Fitting a minibinder to a helix-turn-helix protein

A surface that mixes hydrophobic side chains, exposed backbone and positive charges poses a chemical problem: a binder must cover the nonpolar parts while giving a partner to each polar group it takes away from water. Our target, a helix-turn-helix protein from Chromobacteriaceae, presents such a surface to a 93-residue minibinder. Every structure here is a computed model, and every binding outcome is a prediction rather than a measurement.

The target sequence: MEQQARKAPSPTGQVGEVLNLLRQHAKSGKPLYSLTLTGNYSIPEAASRIHELRGMGFNIISVIHSAVYFRGKERRRVAQYVLGTPEWPRPGYGKVEEAA

The starting binder: NSLREYRRKLFKKASPEMKAFYKASRAVLKKNGGKITLKQLKKVAAKFPSLPKDFLKAMIDNAKEHMAFNGGEEYLTLEEFLSIFFTIAPRFQ

Folding the sequences together gives this model.
Amino acid sequence: MEQQARKAPSPTGQVGEVLNLLRQHAKSGKPLYSLTLTGNYSIPEAASRIHELRGMGFNIISVIHSAVYFRGKERRRVAQYVLGTPEWPRPGYGKVEEAA
Amino acid sequence: NSLREYRRKLFKKASPEMKAFYKASRAVLKKNGGKITLKQLKKVAAKFPSLPKDFLKAMIDNAKEHMAFNGGEEYLTLEEFLSIFFTIAPRFQ
């Protein structure tokens, strides 16, 4: 029995890069901030890449911190992105597409 | 069963207030046919002002986003709630 929903997509380009970073940061425990993506990895529009990954069914949670220190300076209202468990598919993925 | 065991370990580490929020939310889910609406989740969150504001905001924000990506239904199921809670809560220990 084959089910397309059983295998996570393997995106490429910047979307794929963001997914790999989410996995790396889940493993390391270091927070992955939106500022990390734009500042350290030159991924402009990080929120768009996260949106694309969510659209593919990935279990990504956003936490907006009121303040964090990033590169020695306080930053306000900074998103942290977290890859949840299960990583894919998130609970509820696919309900609308093939509601039975 | 490894997801259940993983969550059990996370729950043991949660603060008493975090556990109480979880239990109150679960009670709403049970009473409401396995569903918790955004309005209901906000009501539960309002009962726990001692929890970090960023945690409560994250719960609400991710519930909204999850509902939007899953067809615009205005509730979470139990498993959807569990996934959100157990991903967010460890960041606020």
């Amino acid at each position: 029995m084959e089910q397309q929903a059983r295998k996570a997509p393997s995106p490429t380009g910047q979307v794929g890069e963001v997914l790999n970073l989410l996995r790396q940061h889940a493993k390391s425990g270091k927070p992955l901030y939106s500022l990390t993506l734009t500042g350290n990895y030159s991924i402009p529009e990080a929120a768009s890449r996260i949106h694309e990954l969510r659209g593919m069914g990935f279990n990504i949670i956003s936490v907006i911190h009121s303040a964090v220190y990033f590169r020695g300076k306080e930053r306000r209202r900074v998103a942290q992105y977290v890859l949840g468990t299960p990583e894919w598919p998130r609970p509820g993925y696919g309900k609308v597409e093939e509601a039975a | 069963n490894s997801l259940r065991e993983y969550r059990r370990k996370l729950f043991k580490k949660a603060s008493p207030e975090m556990k109480a929020f979880y239990k109150a939310s679960r009670a709403v889910l049970k009473k409401n046919g396995g569903k918790i609406t955004l309005k209901q989740l906000k009501k539960v969150a309002a009962k726990f002002p001692s929890l970090p504001k960023d945690f409560l905001k994250a719960m609400i924000d991710n519930a909204k986003e999850h509902m939007a990506f899953n067809g615009g239904e205005e509730y979470l199921t139990l498993e959807e709630f569990l996934s959100i809670f157990f991903t967010i809560a460890p960041r606020f220990q």

Binder helix 4 runs along the target strand carrying I61, S62 and V63 and reaches the target helix around R54. Binder helix 5 covers target I61, V63 and V82 and meets the target loop around P91. Each candidate is made from, and compared with, the best design so far, called the baseline. Mutations are always in the binder, and target residues are identified as such.

We begin with A58->L and F69->Y, both in helix 4. A58 rests against target V63, and F69 against target H51, R54, G55 and R90. For predicted binding, the pair is very harmful, and the baseline stays. The candidate has no reliable modeled placement, so its contacts cannot be read. Leucine may crowd a space sized for alanine, but this candidate cannot separate the two mutations.

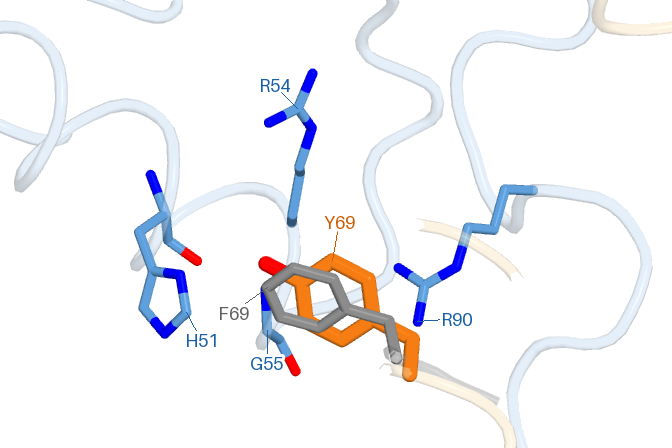
F69->Y is overlaid on the earlier pose near target H51, R54, G55 and R90, with the old side chain gray, the new one orange and target residues blue. Throughout, dashed lines are the polar contacts of just the one model drawn; a bond that most other predictions lack is treated as absent in the text.

Also in helix 4, consider N62->Q with E65->S. N62 touches target I61 and hydrogen-bonds to the backbone of target S62, while E65 forms a salt bridge with target R54. This candidate is predicted to bind far less strongly than the baseline and is dropped. Its position on the target is uncertain. A longer amide could overshoot the backbone partner, and serine gives up the charge; either or both may matter.

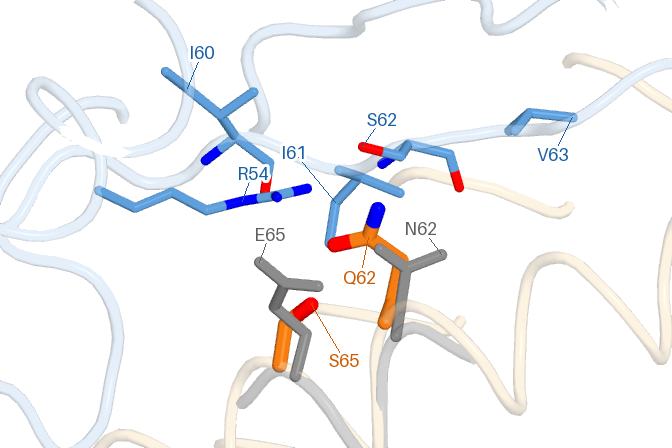
N62->Q and E65->S are overlaid on the earlier pose beside target R54, I61 and S62.

S50->K changes a loop residue with no lasting target contact. With this mutation, the modeled complex holds about as well as before, so S50 stays. The lysine finds no steady partner either. Elsewhere, binder E73 gains a salt bridge with target K95, without evident benefit.

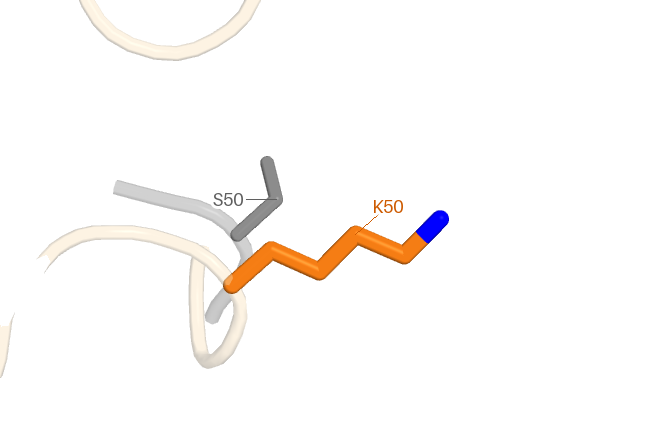
S50->K is shown with no target residue near enough to draw.

E65->D shortens the helix 4 acid that lies against target R54 and pairs with its charge. Our model estimates that the mutation boosts binding, and D65 enters the baseline. Aspartate keeps the salt bridge but loses the packing. With one fewer rotatable bond, it may pay less entropy to hold that bridge. Binder E73 again pairs with target K95, although that pairing brought no gain with S50->K.

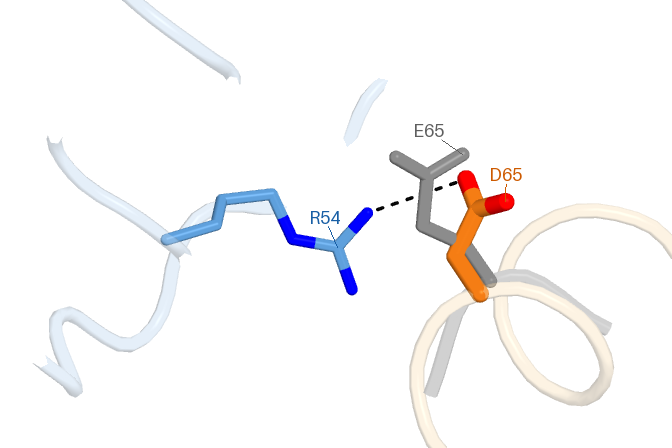
E65->D is shown beside target R54.

K43->E reverses a charge in helix 3, where the lysine has no regular target partner. For predicted binding, the reversal is essentially inconsequential, and K43 stays. Glutamate also remains out of contact, presumably too far from the target's basic residues to profit from them.

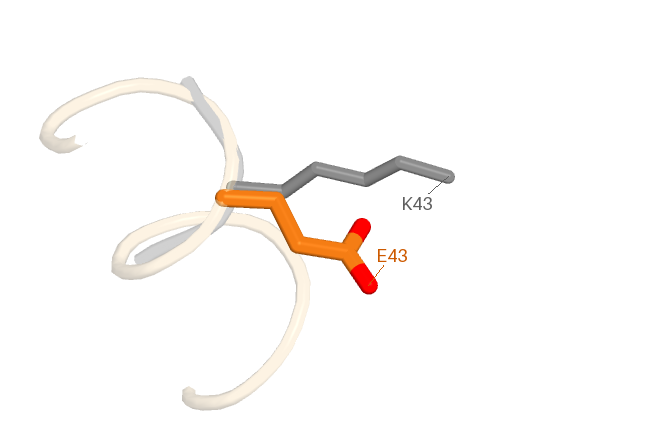
K43->E is shown with no target residue in drawing range.

R7->Y replaces a helix 1 arginine that only grazes target T85. The candidate is expected to bind about as strongly as the baseline and is not kept. Tyrosine does hydrogen-bond to the backbone of target T85, but a bond at the rim may merely replace one to water.

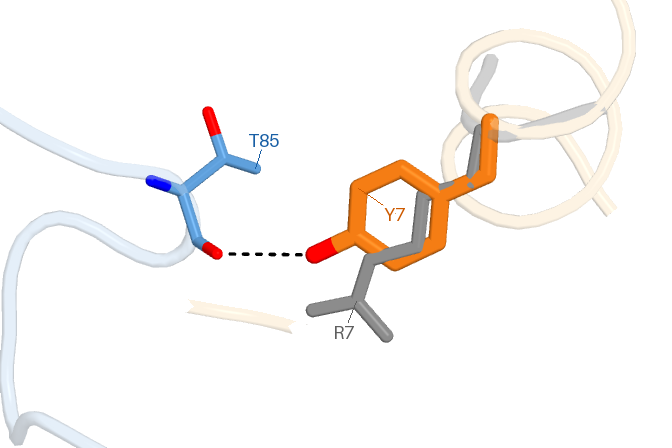
R7->Y is shown beside target T85.

Next come two loop mutations, N70->V and Y75->M. N70 hydrogen-bonds to target R90 and touches target G92, while Y75 brushes target K95. Owing to the pair, the modeled complex weakens, and neither is kept. V70 scarcely reaches target R90, and M75 has no steady contact. Binder F69 also loses its backbone hydrogen bond to target R90, and binder E73 its bridge to target K95. The polar network on this target loop seems to loosen, though neither mutation can be blamed alone.

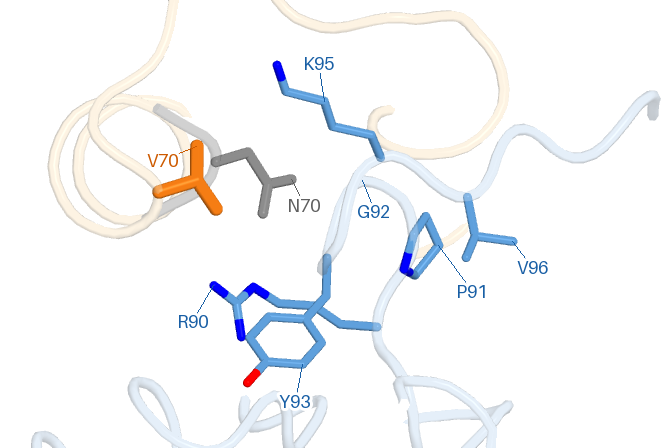
N70->V is shown near target R90, P91, G92 and K95.

N62->H puts a ring in place of the helix 4 amide that meets target I61 and the backbone of target S62. Our model estimates that this greatly diminishes binding, so N62 stays. No dependable bound arrangement emerges. This single mutation shows that the position itself is sensitive. Together with the glutamine candidate, it suggests that hydrogen-bonding ability is not enough and that asparagine's size and geometry matter.

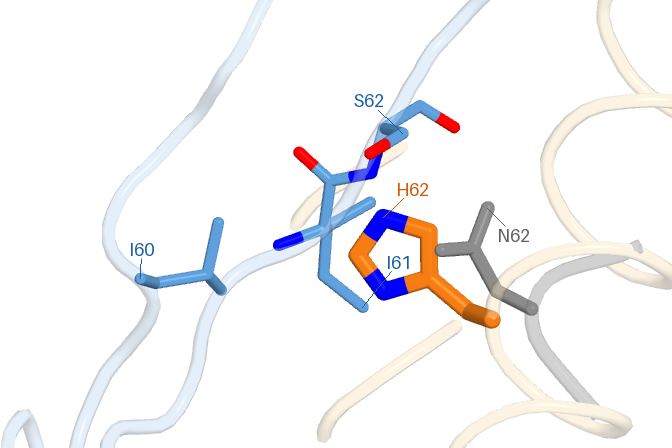
N62->H is overlaid on the earlier pose beside target I60, I61 and S62.

F92->I alters the helix 5 residue lying against target V63. For predicted binding, the exchange makes little difference, and F92 stays. Isoleucine still covers target V63, which suggests that the contact needs no aromatic ring. Elsewhere, binder K57 gains contact with target I64, while binder H66 lets go of target R90 and P91, and binder T87 of target G84. These shifts may roughly cancel.

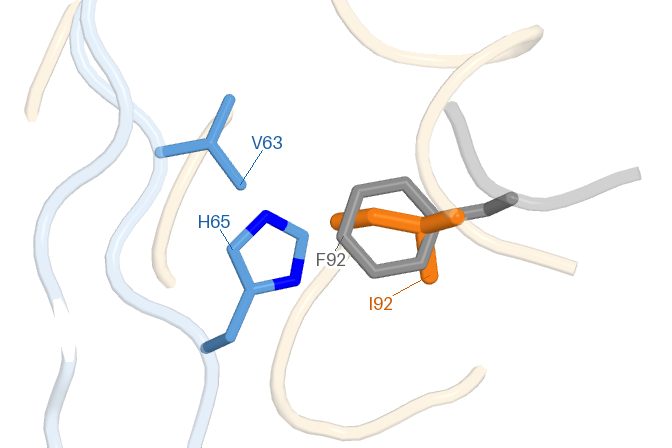
F92->I is shown near target V63 and H65.

D54->H changes a helix 4 aspartate that sits against target H65 and S66 and hydrogen-bonds to both the backbone and side chain of that serine. The candidate is predicted to bind far less strongly than the baseline and is discarded. H54 holds no steady contact, and binder E73 loses its bridge to target K95. A compact carboxylate can accept hydrogen bonds from neighboring donors at once, an arrangement histidine probably cannot reproduce.

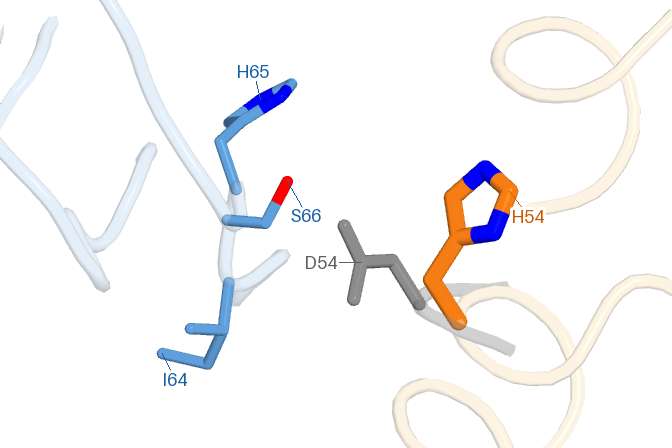
D54->H is shown beside target I64, H65 and S66.

M18->Q makes a helix 2 residue more polar; the methionine has no persistent target contact. Owing to this mutation, the complex is predicted to strengthen, and Q18 joins D65 in the baseline. Glutamine makes no steady contact either, so the contacts do not explain the gain. An effect on the binder's own fold is possible.

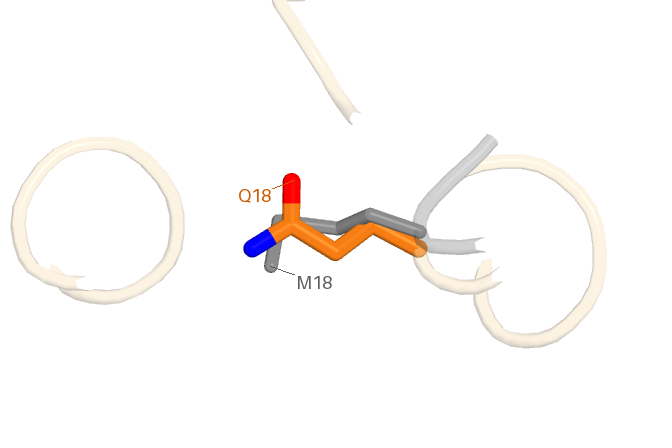
M18->Q is shown with no target residue close enough to appear.

I84->R changes a helix 5 residue in marginal contact with target I61. Our model estimates that it sharply diminishes binding, so I84 stays. The candidate cannot be placed reliably on the target. A long, charged side chain probably disturbs the hydrophobic cluster around target I61, or the packing of the binder's own helices. Light contact does not mean that a position is free to vary.

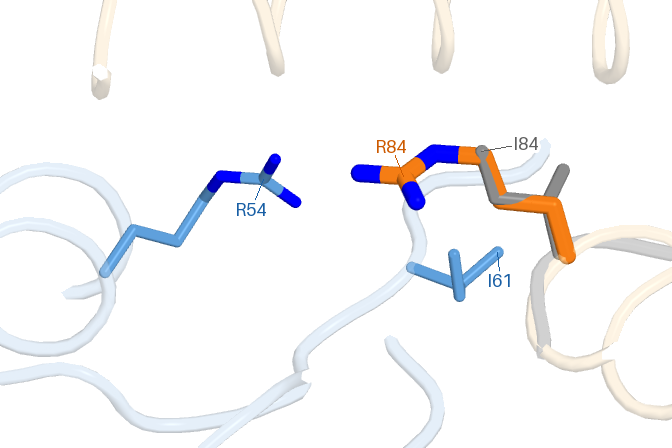
I84->R is overlaid on the earlier pose near target R54 and I61.

R7->Y now returns on the baseline containing Q18, where the arginine still just skims target T85. For predicted binding, it is again of little consequence, and R7 stays. The hydrogen bond to the backbone of target T85 reappears, binder L3 gains contact with target P86, and binder E80 with target G92. More contacts need not mean a better design.

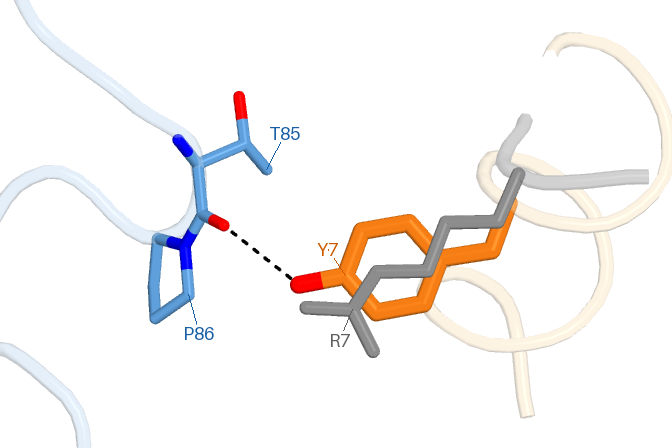
R7->Y is shown beside target T85 and P86.

A58->D in helix 4 is paired with R91->Y in helix 5. The old residues touch target V63 and V82, respectively. This candidate is expected to bind much less strongly than the baseline and is set aside. It yields no trustworthy pose. Burying a carboxylate against valine would be costly, and both candidates that enlarge A58 fare badly, but a contribution from Y91 cannot be excluded.

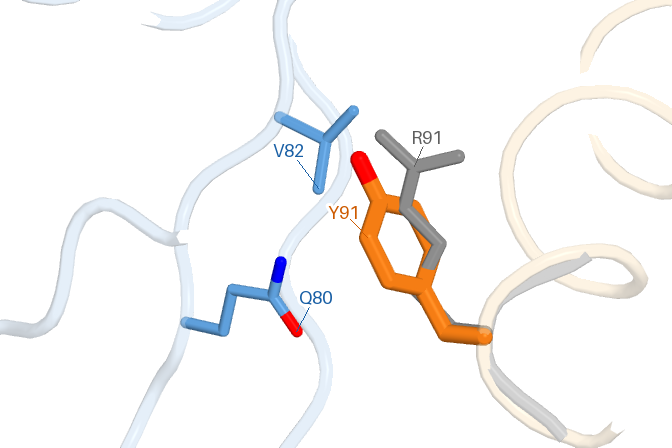
R91->Y is overlaid on the earlier pose near target Q80 and V82.

D54->T and E73->Y replace two acids. D54 in helix 4 engages target H65 and S66, while E73, in a loop, lies against target K95 and forms a salt bridge with it. Owing to the pair, the modeled complex weakens greatly, and both acids stay. T54 only grazes target I64, and Y73 only grazes target K95. As with D54->H, the serine hydrogen bonds and the lysine bridge vanish together; these losses plausibly explain the result, though their shares are unknown.

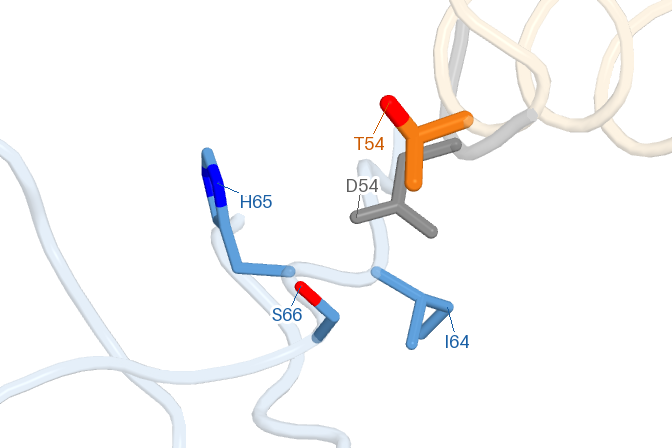
D54->T is shown beside target I64, H65 and S66.

F69->Y now appears alone, adding a hydroxyl to the helix 4 ring that covers target H51, R54 and G55. Our model estimates that binding hardly changes, and F69 stays. Tyrosine keeps contact with target H51 and R54 and the backbone hydrogen bond to target R90. It gains a hydrogen bond to target H51 but leaves target G55, perhaps an even trade. This tolerance points to A58->L as the likely problem in the first candidate, although the baseline has since changed.

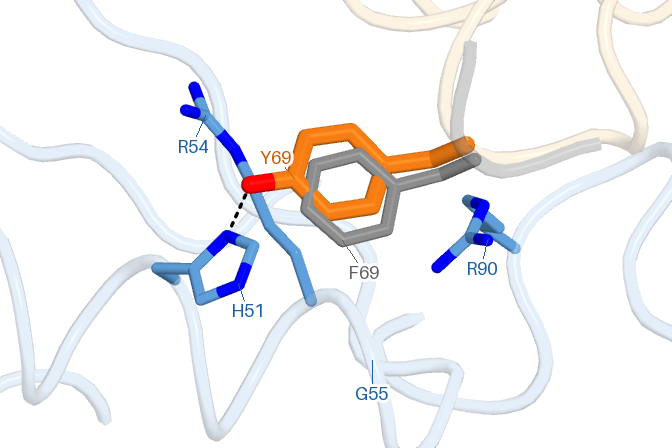
F69->Y is shown among target H51, R54, G55 and R90.

N1->S is combined with R91->V. N1, at the start of the chain, has no steady target contact, while R91 in helix 5 leans on target V82. For predicted binding, the pair is beneficial, and both enter the baseline. S1 remains out of contact, and V91 lightly touches target V63, H65, Q80 and V82. A small nonpolar residue may suit this partly hydrophobic edge better than a flexible cation, but such faint contacts explain little, and neither mutation is tested alone.

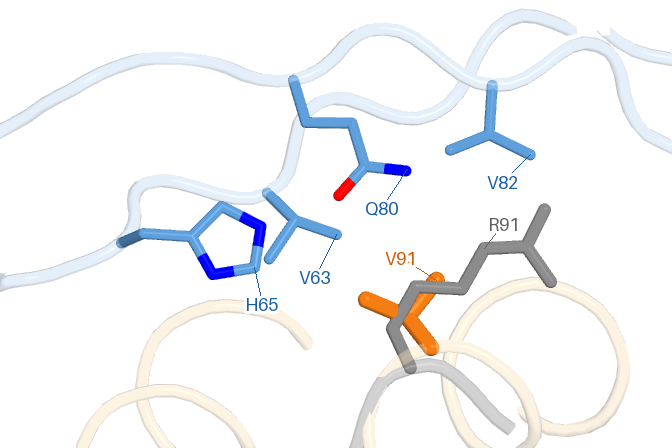
R91->V is shown near target V63, H65, Q80 and V82.

The best design overall carries N1->S, M18->Q, E65->D and R91->V. It is predicted to bind far better than the start, and its interface is modeled with confidence.

Its sequence: SSLREYRRKLFKKASPEQKAFYKASRAVLKKNGGKITLKQLKKVAAKFPSLPKDFLKAMIDNAKDHMAFNGGEEYLTLEEFLSIFFTIAPVFQ

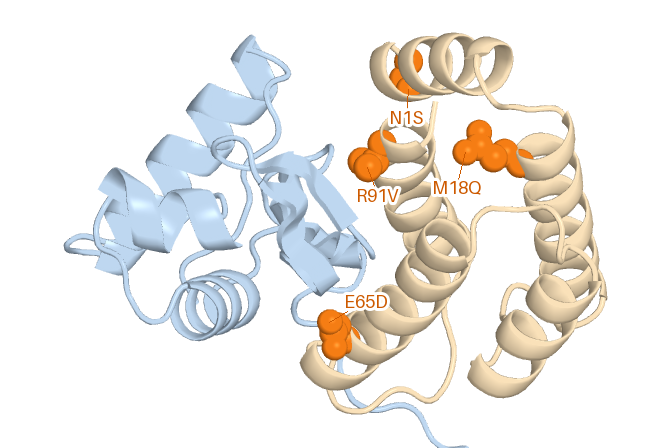
The final complex is shown with the target pale blue, the binder pale orange and the side chains that differ from the start as orange spheres.

What does this target want from a binder? The predictions favor short, well-placed polar side chains along helix 4: aspartate at 54 for target S66, asparagine at 62 for the backbone of target S62 (and, in the final model, for target R54), and aspartate over glutamate at 65 for target R54. They accept phenylalanine or tyrosine at 69. Paired mutations suggest keeping a small residue at 58, against target V63, and polar partners at 70 and 73, facing target R90 and K95.

Along helix 5, the predictions favor an uncharged, largely hydrophobic face, with I84, T87 and I88 over target I61 and phenylalanine or isoleucine at 92 over target V63. Valine at 91 is favored at least in company with S1, and glutamine at 18 helps from outside the interface. The changes to avoid are arginine at 84, a ring at 62, loss of the carboxylate at 54 and probably added bulk or charge at 58. Extra hydrogen bonds at the rim bring little predicted benefit.